The target is a helix-turn-helix protein from Streptosporangiaceae.
Target sequence: MPPTIRLRDGADERLKKAFALDTDTALANHIGVDQGHYSRILNGRTSPGPSFQARLLIAAEKLGIDFYDLFEVVPDPDLQDT
Starting antibody Fv, heavy-chain then light-chain, each numbered sequentially: VH: QVQLVQSGAEVKKPGSSVKVSCKASGYTSLVINIHWVRQAPGQGLEWMGWINLYSGHSQYNEKFKGRVTITADKSTSTAYMELSSLRSEDTAVYYCARLNQLSNYWGQGTTVTVSS VL: DIQMTQSPSSLSASVGDRVTITCKASQNILTFLAWYQQKPGKAPKSLISSASSLQSGVPSRFSGSGSGTDFTLTISSLQPEDFATYFCQQRFYPPWTFGQGTKVEIK

Backbone model:
């Protein structure tokens, strides 16, 4: 029920292209996160926590991409079922 | 909310350099990316590069590689764009902008005129 | 580099008209496309991000659609303040290229 943060649709595809990476596993390794944890964030099962957010922002900094290019605030995640 | 205030208009001779400033204020984030975009008279918009005001990391459009230098002074929240070896086709309005998915702010523009 | 091609380059329209502007990317940019409005002597104003997301304070007569390579900006009922030049920009991969612009003029 609390507000949360989600990875924007397509942010992963954008980063894979930018870093010349072919797989979600390669991107997870590039940003230094566990592959299983990354997979759950991609499919929306887990919200990205502070460490994930920081790692992704650090990796994306060289591309001129910031927080609002990568993430979105979801005020009521239960509304996504409607 | 972010405000971007640019330095004033400049008239330059071919072969010289120009340095335009862009002061950011009113931001709520520690990470601020400033983009530089120019527009020649009667023409479209052309992206020149960007800089992170705090880290100093930057990227340039390859078209301008070797002629453009983008720097920042984080103590004053100011980005600078310097274009060297000026030619008449560099006559344009130069904008700084903060651009992301949520919000977009543009400076007022700086007219640079290159004439012999 | 990703080329962005707008159509038409200019158009003439009357107040109340429905106006459609298209933008084509030279490669798949997903939905990472923005639209801007620019009036003479002014900085561009952001209208739409992510192909379809209206920016705060932008009237609902503006809408955007598309994904991949083909994108559309629509003004459902043109108003006097809408006579301007419109630009698209891809934000998928640097350099962050713009379309050449579409000038909307009074008929």
């Amino acid at each position: 029920m609390p507000p949360t943060i989600r990875l924007r649709d397509g942010a992963d595809e954008r980063l894979k292209k930018a870093f010349a990476l072919d797989t979600d596993t390669a991107l997870a390794n590039h940003i230094g996160v566990d592959q299983g944890h990354y997979s759950r964030i991609l499919n929306g099962r887990t919200s990205p926590g502070p460490s994930f957010q920081a790692r992704l922002l650090i990796a994306a900094e060289k591309l001129g991409i910031d927080f609002y290019d990568l993430f979105e605030v979801v005020p009521d995640p239960d509304l996504q079922d409607t | 909310q972010v405000q971007l205030v640019q330095s004033g208009a400049e008239v330059k001779k071919p072969g010289s350099s120009v340095k335009v400033s862009c002061k950011a204020s009113g931001y709520t984030s520690l990470v601020i990316n400033i983009h530089w975009v120019r527009q020649a008279p009667g023409q479209g918009l052309e992206w020149m590069g960007w800089i992170n005001l705090y880290s100093g990391h930057s990227q340039y459009n390859e078209k301008f590689k070797g002629r453009v230098t983008i720097t920042a002074d984080k103590s004053t929240s100011t980005a600078y764009m310097e274009l060297s070896s000026l030619r008449s086709e560099d006559t344009a309005v130069y904008y700084c902008a903060r651009l992301n998915q949520l919000s977009n702010y543009w400076g007022q523009g700086t007219t640079v005129t290159v004439s012999s | 580099d990703i080329q962005m091609t707008q159509s038409p380059s200019s158009l003439s329209a009357s107040v109340g008209d429905r106006v459609t502007i298209t933008c084509k990317a030279s490669q798949n940019i997903l939905t990472f496309l923005a639209w801007y409005q620019q009036k003479p002597g002014k900085a561009p104003k952001s209208l739409i991000s992510s192909a379809s997301s209206l920016q705060s304070g932008v009237p609902s007569r503006f809408s955007g659609s598309g994904s991949g390579t083909d994108f559309t900006l629509t003004i459902s009922s043109l108003q006097p303040e809408d006579f301007a030049t419109y630009f698209c920009q891809q934000r998928f991969y640097p350099p962050w290229t713009f379309g050449q612009g579409t000038k909307v003029e009074i008929k």
Every structure and every effect described here is computed by a model, and none has been tested in an experiment.

## Round 1: heavy-chain N100H

Problem: Heavy-chain N100 sits in CDR-H3. What happens when this small polar amide becomes the larger, aromatic histidine, as N100H?

Solution: N100H ranks far worse than the starting design, which remains the running best. N100 hydrogen-bonds to the target's D66 and lies against D66 and Y68. H100 keeps only the contact with Y68. Light-chain Q27 gains a hydrogen bond to the target's K17, but this does not rescue the design. Losing the polar contact with acidic D66 probably accounts for much of the drop.

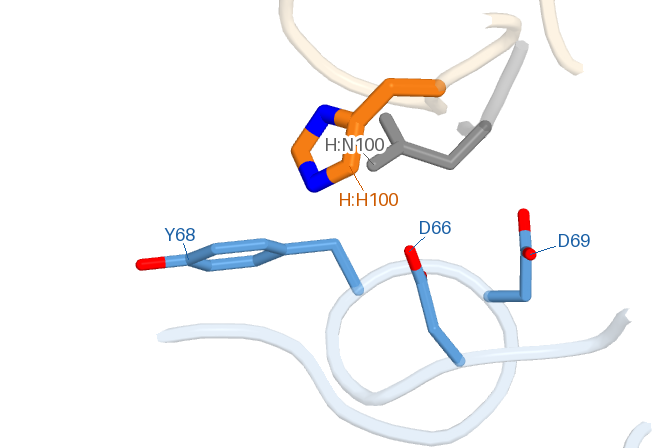
Heavy-chain N100H near target D66, Y68 and D69, with the old side chain in gray, the new one in orange and the target's residues in blue. These views use one predicted model apiece and draw its polar contacts as dashes; a bond that most other predictions lack is treated as absent in the text.

## Round 2: heavy-chain N52H

Problem: Heavy-chain N52 belongs to CDR-H2. Can histidine, also polar but bulkier, take its place through N52H?

Solution: N52H is predicted to be neutral, so the running best stays as it is. N52 hydrogen-bonds to the target's E61, and H52 does the same while also resting against it. Light-chain Q27 again picks up a hydrogen bond to K17. Both side chains can hydrogen-bond to an acid, which may be why the exchange costs so little.

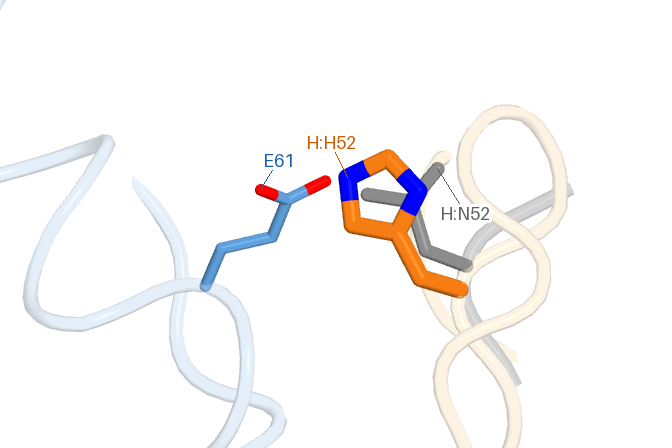
Heavy-chain N52H beside target E61.

## Round 3: light-chain Y93W

Problem: Light-chain Y93 is in CDR-L3. Does a still larger aromatic ring help here, as in Y93W?

Solution: Predicted binding is weaker with Y93W, and the change is not kept. Tyrosine and tryptophan both lie against the target's K17 and A18, so the list of contacts does not explain the loss. Tryptophan's extra bulk may simply fit less well, but that is a guess.

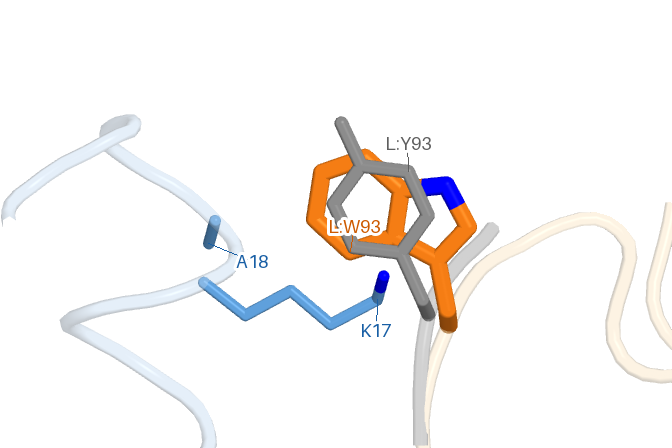
Light-chain Y93W beside target K17 and A18.

## Round 4: heavy-chain L99R

Problem: Heavy-chain L99 is a greasy residue in CDR-H3, next door to N100. What does a long, positively charged side chain do there, as L99R?

Solution: L99R is predicted to be strongly deleterious, and the running best is unchanged. L99 itself makes only marginal contact with the target's D69. With R99 the model no longer settles on a trustworthy arrangement of the complex, so there are no reliable new contacts to read. Arginine might have been expected to suit acidic D69, so charge alone does not explain this result.

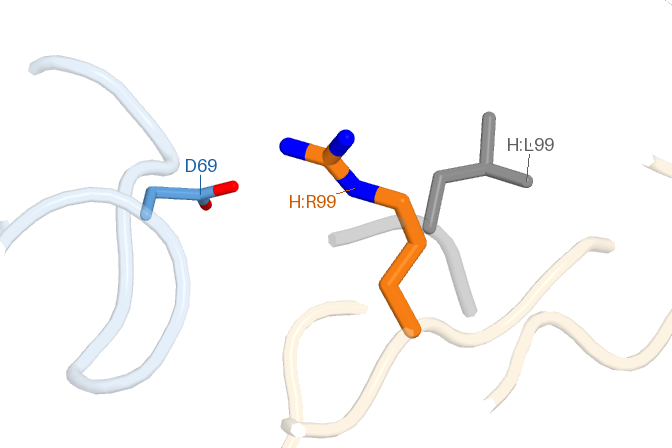
Heavy-chain L99R near target D69, with the variant laid onto the earlier design's pose.

## Round 5: light-chain F92Y

Problem: Light-chain F92 lies in CDR-L3. F92Y keeps the aromatic ring and adds a hydroxyl. Does that matter?

Solution: F92Y ranks better and becomes the running best, so later rounds carry Y92. F92 rests against the target's R14 and K17, and its backbone hydrogen-bonds to R14. Y92 keeps both side-chain contacts, but the backbone bond is absent from this model. The contacts therefore do not show where the gain comes from. A more polar ring may suit these two basic residues, though that remains tentative.

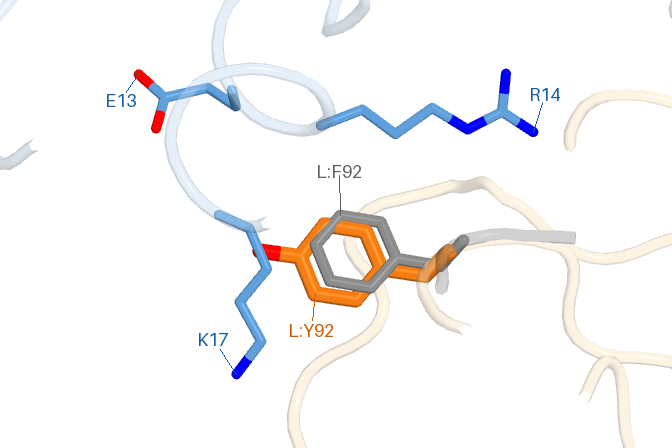
Light-chain F92Y near target E13, R14 and K17.

## Round 6: heavy-chain V31L

Problem: Heavy-chain V31 is in CDR-H1. V31L makes this greasy side chain slightly larger. Is the extra size useful?

Solution: V31L is predicted to bind worse, and V31 stays. Neither valine nor leucine holds a steady contact with the target. Heavy-chain R98 even gains a salt bridge with the target's D66, which ought to look favorable. Nothing in the contacts explains the decline.

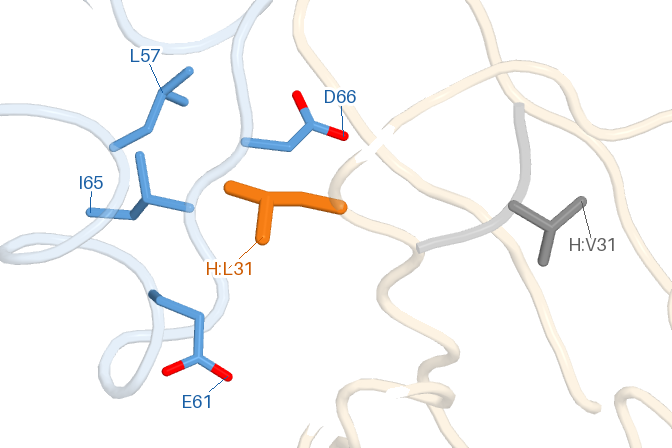
Heavy-chain V31L near target L57, E61, I65 and D66, with the old binder laid onto the new pose.

## Round 7: light-chain Y93G

Problem: Back at light-chain position 93, what if the side chain is removed altogether, as Y93G?

Solution: The predicted binding is much weaker, and the running best keeps Y93. Tyrosine covers the target's K17 and A18, whereas glycine touches nothing steadily. The backbone of light-chain Y92 gains a hydrogen bond to R14, yet the design still falls far behind. The missing ring surface is the likely reason.

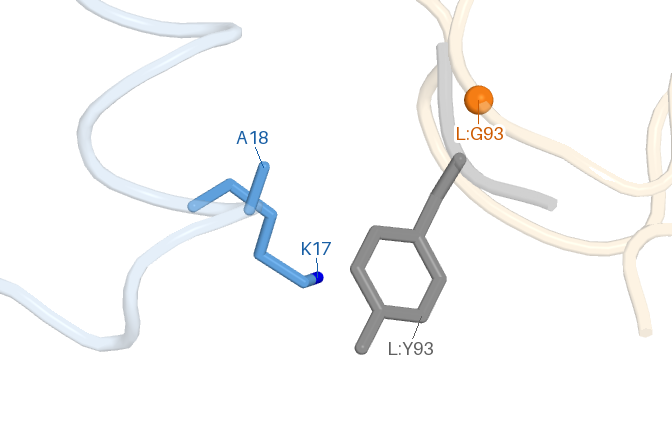
Light-chain Y93G beside target K17 and A18.

## Round 8: light-chain W96Y

Problem: Light-chain W96 sits near the end of CDR-L3. W96Y exchanges one aromatic residue for a smaller one with a hydroxyl. How does it fare?

Solution: W96Y is predicted to be beneficial and is carried forward, so the running best now has Y92 and Y96. W96 only grazes the target's L63. The side chain of Y96 hydrogen-bonds to the backbone of L63, and the backbone of Y92 regains its hydrogen bond to R14. The new polar contact at L63 is a plausible source of the gain.

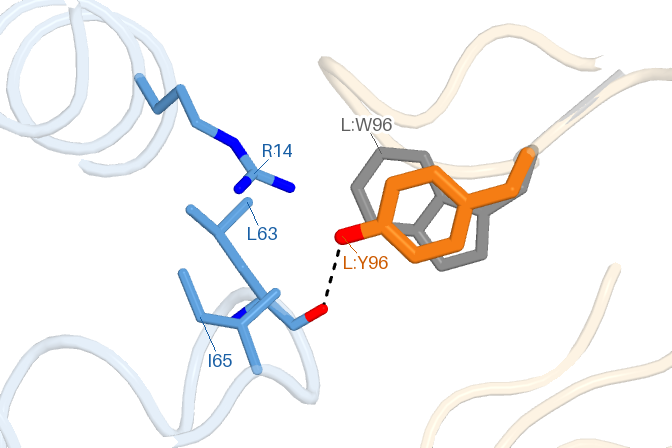
Light-chain W96Y near target R14, L63 and I65.

## Round 9: heavy-chain V31L, in the new background

Problem: The running best has changed since V31L was last tried. Does the same change behave differently now?

Solution: V31L again ranks worse, and V31 is retained. This time L31 does reach the target, resting against L57. Meanwhile heavy-chain I32 loses its contact with D66, and the side chain of heavy-chain N33 loses its hydrogen bond to the backbone of G64. The new greasy contact may not repay those losses, although the earlier attempt declined without them.

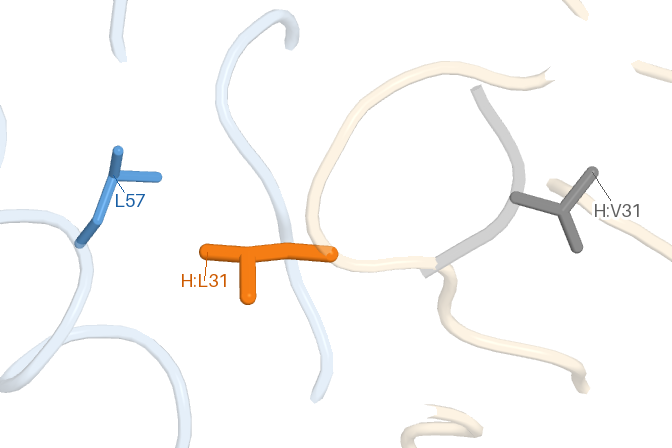
Heavy-chain V31L near target L57, with the old binder laid onto the new pose.

## Round 10: heavy-chain L102A

Problem: Heavy-chain L102 is in CDR-H3. How much of its side chain is needed, if L102A trims most of it away?

Solution: L102A makes almost no difference to predicted binding, and the running best stands. Leucine and alanine both rest against the target's Y68. A small nonpolar side chain seems to be enough for this contact.

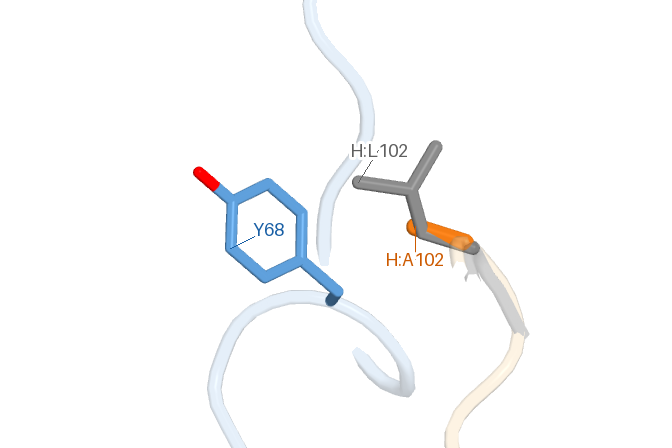
Heavy-chain L102A beside target Y68.

## Round 11: light-chain F32E

Problem: Light-chain F32 lies in CDR-L1. F32E replaces an aromatic ring with a negative charge. Is that a good trade near a basic part of the target?

Solution: No: F32E ranks far worse and is dropped. F32 lies against the target's G10 and R14. E32 forms salt bridges with R8 and R14 and still touches R14, but it no longer covers G10. Elsewhere, heavy-chain Q101 gains contact with Y68 and heavy-chain I32 loses D66. The new charge pairs apparently do not make up for the lost nonpolar ring.

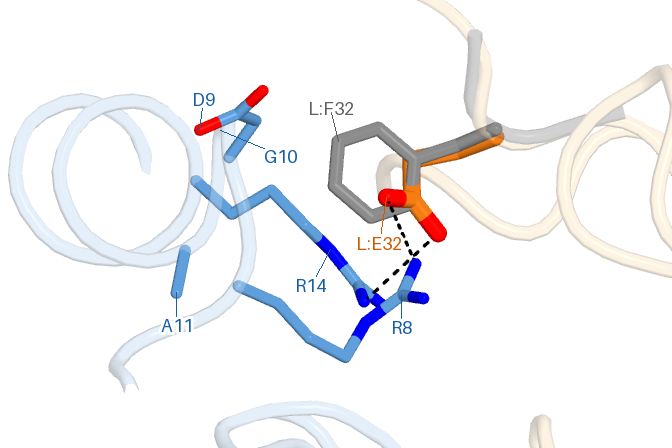
Light-chain F32E near target R8, D9, G10, A11 and R14.

## Round 12: heavy-chain L53T

Problem: Heavy-chain L53 is in CDR-H2. L53T makes it smaller and more polar. Should that matter?

Solution: It matters a great deal, since L53T is predicted to be strongly deleterious and is not kept. Neither side chain holds a steady contact with the target. Around them, heavy-chain I32 loses D66 and N33 loses its bond to the backbone of G64, while the side chain of heavy-chain H35 gains one there. L53 may support the binder's own loops, but the contacts cannot confirm it.

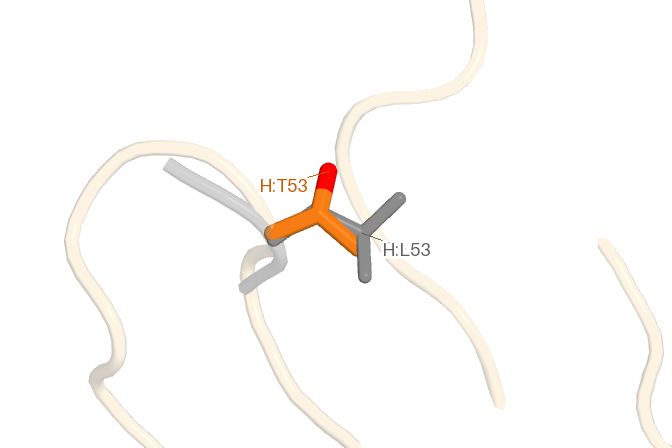
Heavy-chain L53T, with no target residue close enough to be drawn.

## Round 13: heavy-chain H57L

Problem: Heavy-chain H57 also belongs to CDR-H2. What is lost if H57L removes its ability to hydrogen-bond?

Solution: Very little, it seems: H57L ranks about level with the running best, which is left alone. H57 hydrogen-bonds to the target's E61 and rests against it. L57 keeps only the second contact, while heavy-chain W50 gains one with K62. The remaining contact with E61 may be enough here.

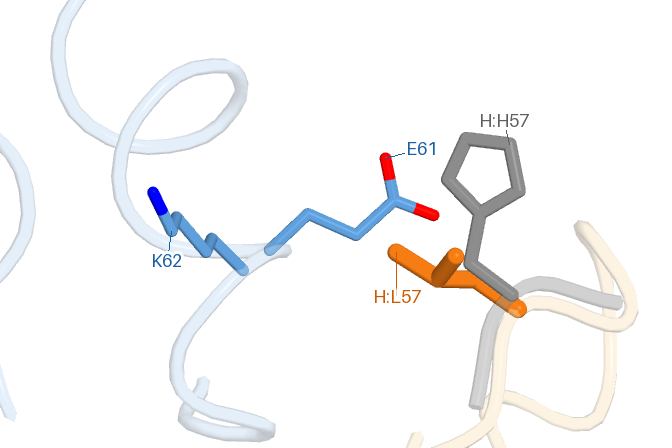
Heavy-chain H57L near target E61 and K62.

## Round 14: light-chain Y93F

Problem: Does light-chain Y93 need its hydroxyl, or will the bare ring of Y93F serve?

Solution: Y93F is predicted to be neutral, and the running best keeps tyrosine. Both rings rest against the target's K17, A18 and L63. The ring thus appears to matter more than the hydroxyl.

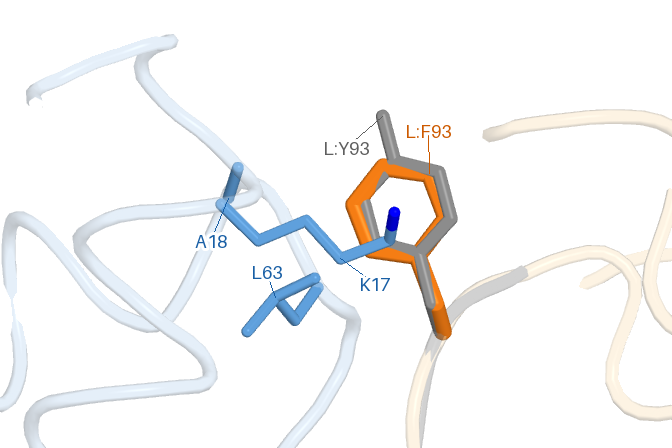
Light-chain Y93F near target K17, A18 and L63.

## Round 15: heavy-chain N100E

Problem: Heavy-chain N100 is tested again, now with a negative charge. How does N100E compare?

Solution: N100E is predicted to bind worse, and N100 stays. E100 still touches the target's D66 and Y68, and its side chain hydrogen-bonds to the backbone of Y68, but the bond to D66 is gone and acidic D69 is close by. Heavy-chain R98 gains a salt bridge with D66, and Q101 exchanges contact with D69 for Y68. Heavy-chain N33 and N52 lose their hydrogen bonds to G64 and E61. Repulsion between like charges is a reasonable partial explanation.

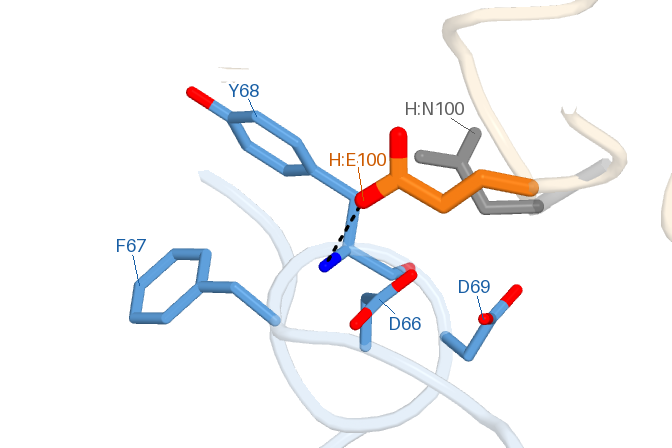
Heavy-chain N100E near target D66, F67, Y68 and D69.

## Round 16: light-chain Y92F

Problem: Y92F returns light-chain position 92 to its original phenylalanine, now alongside Y96. Does the hydroxyl still count?

Solution: The prediction hardly moves, and the running best keeps Y92. Both residues rest against the target's R14 and K17, and both backbones hydrogen-bond to R14. F92 also touches E13. The hydroxyl's benefit, seen earlier, may therefore depend on the rest of the design.

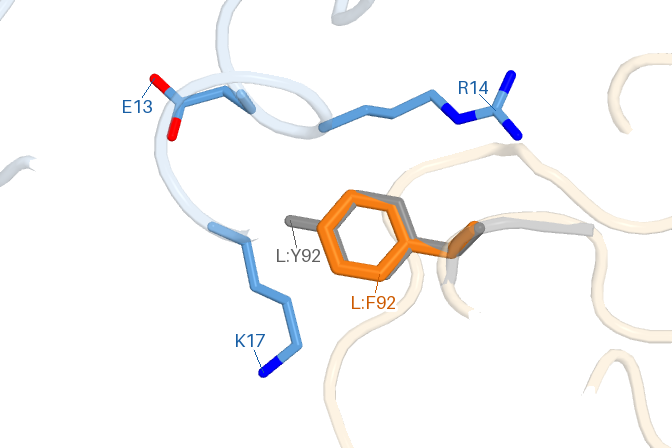
Light-chain Y92F near target E13, R14 and K17.

## Round 17: light-chain Y92R

Problem: What if the aromatic ring at light-chain position 92 gives way to a positive charge, as Y92R?

Solution: Y92R ranks far worse, and the running best is unchanged. R92 keeps the backbone hydrogen bond to R14 but loses the side-chain contacts with R14 and K17. Light-chain L30 and Y93 also lose E13 and A18, and heavy-chain I32 loses D66, while W50 gains K62. Placing a positive charge near two basic residues is probably unfavorable.

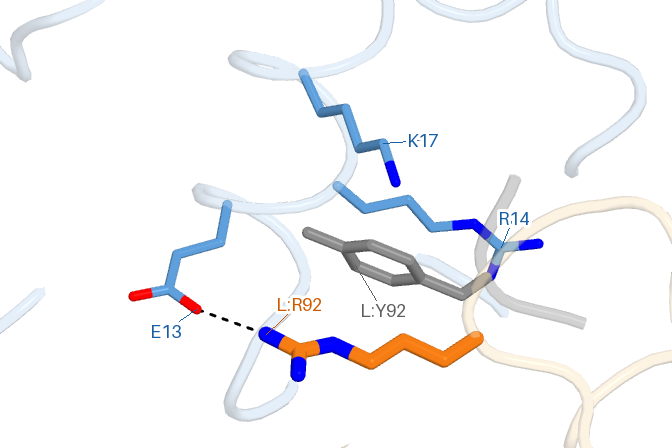
Light-chain Y92R near target E13, R14 and K17.

## The best design and what this target wants

The overall best is the starting design with two light-chain changes, F92Y and W96Y. It ranks far better than the start.
Best design, heavy-chain then light-chain: VH: QVQLVQSGAEVKKPGSSVKVSCKASGYTSLVINIHWVRQAPGQGLEWMGWINLYSGHSQYNEKFKGRVTITADKSTSTAYMELSSLRSEDTAVYYCARLNQLSNYWGQGTTVTVSS VL: DIQMTQSPSSLSASVGDRVTITCKASQNILTFLAWYQQKPGKAPKSLISSASSLQSGVPSRFSGSGSGTDFTLTISSLQPEDFATYFCQQRYYPPYTFGQGTKVEIK

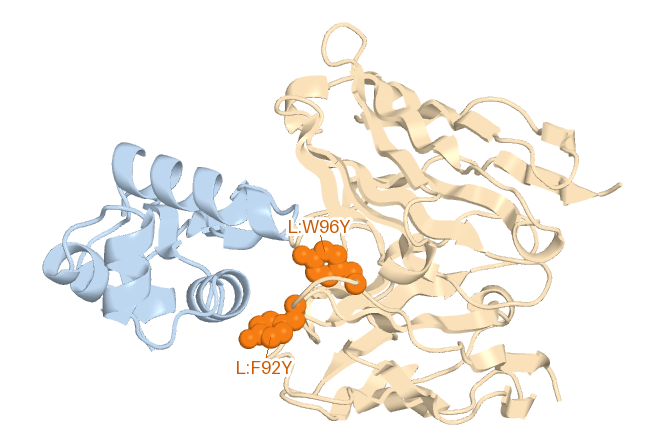
The whole final complex, with the target in pale blue, the binder in pale orange and the side chains that differ from the start as orange spheres.

The predictions favor a light-chain that lays aromatic rings over the target's basic helix surface. Position 92 wants tyrosine or phenylalanine against R14 and K17, and arginine is best avoided. Position 93 wants a ring of moderate size over K17 and A18: tyrosine and phenylalanine rank alike, tryptophan is worse and glycine far worse. At position 32, phenylalanine is strongly preferred to glutamate, despite the basic residues nearby. Tyrosine at 96 is favored over tryptophan, probably for its hydrogen bond to the backbone of L63.

On the heavy-chain, N100 is the clearest polar requirement. It bonds to D66, and both histidine and glutamate rank worse. Around E61 there is more freedom, since N52 tolerates histidine and H57 tolerates leucine. L102 can shrink to alanine while still touching Y68.

Some positions matter without a visible reason. V31, L53 and L99 have little or no direct contact with the target, yet V31L, L53T and L99R all rank worse, the last two by a wide margin. The predictions favor leaving them alone, and they caution against judging a residue only by what it touches.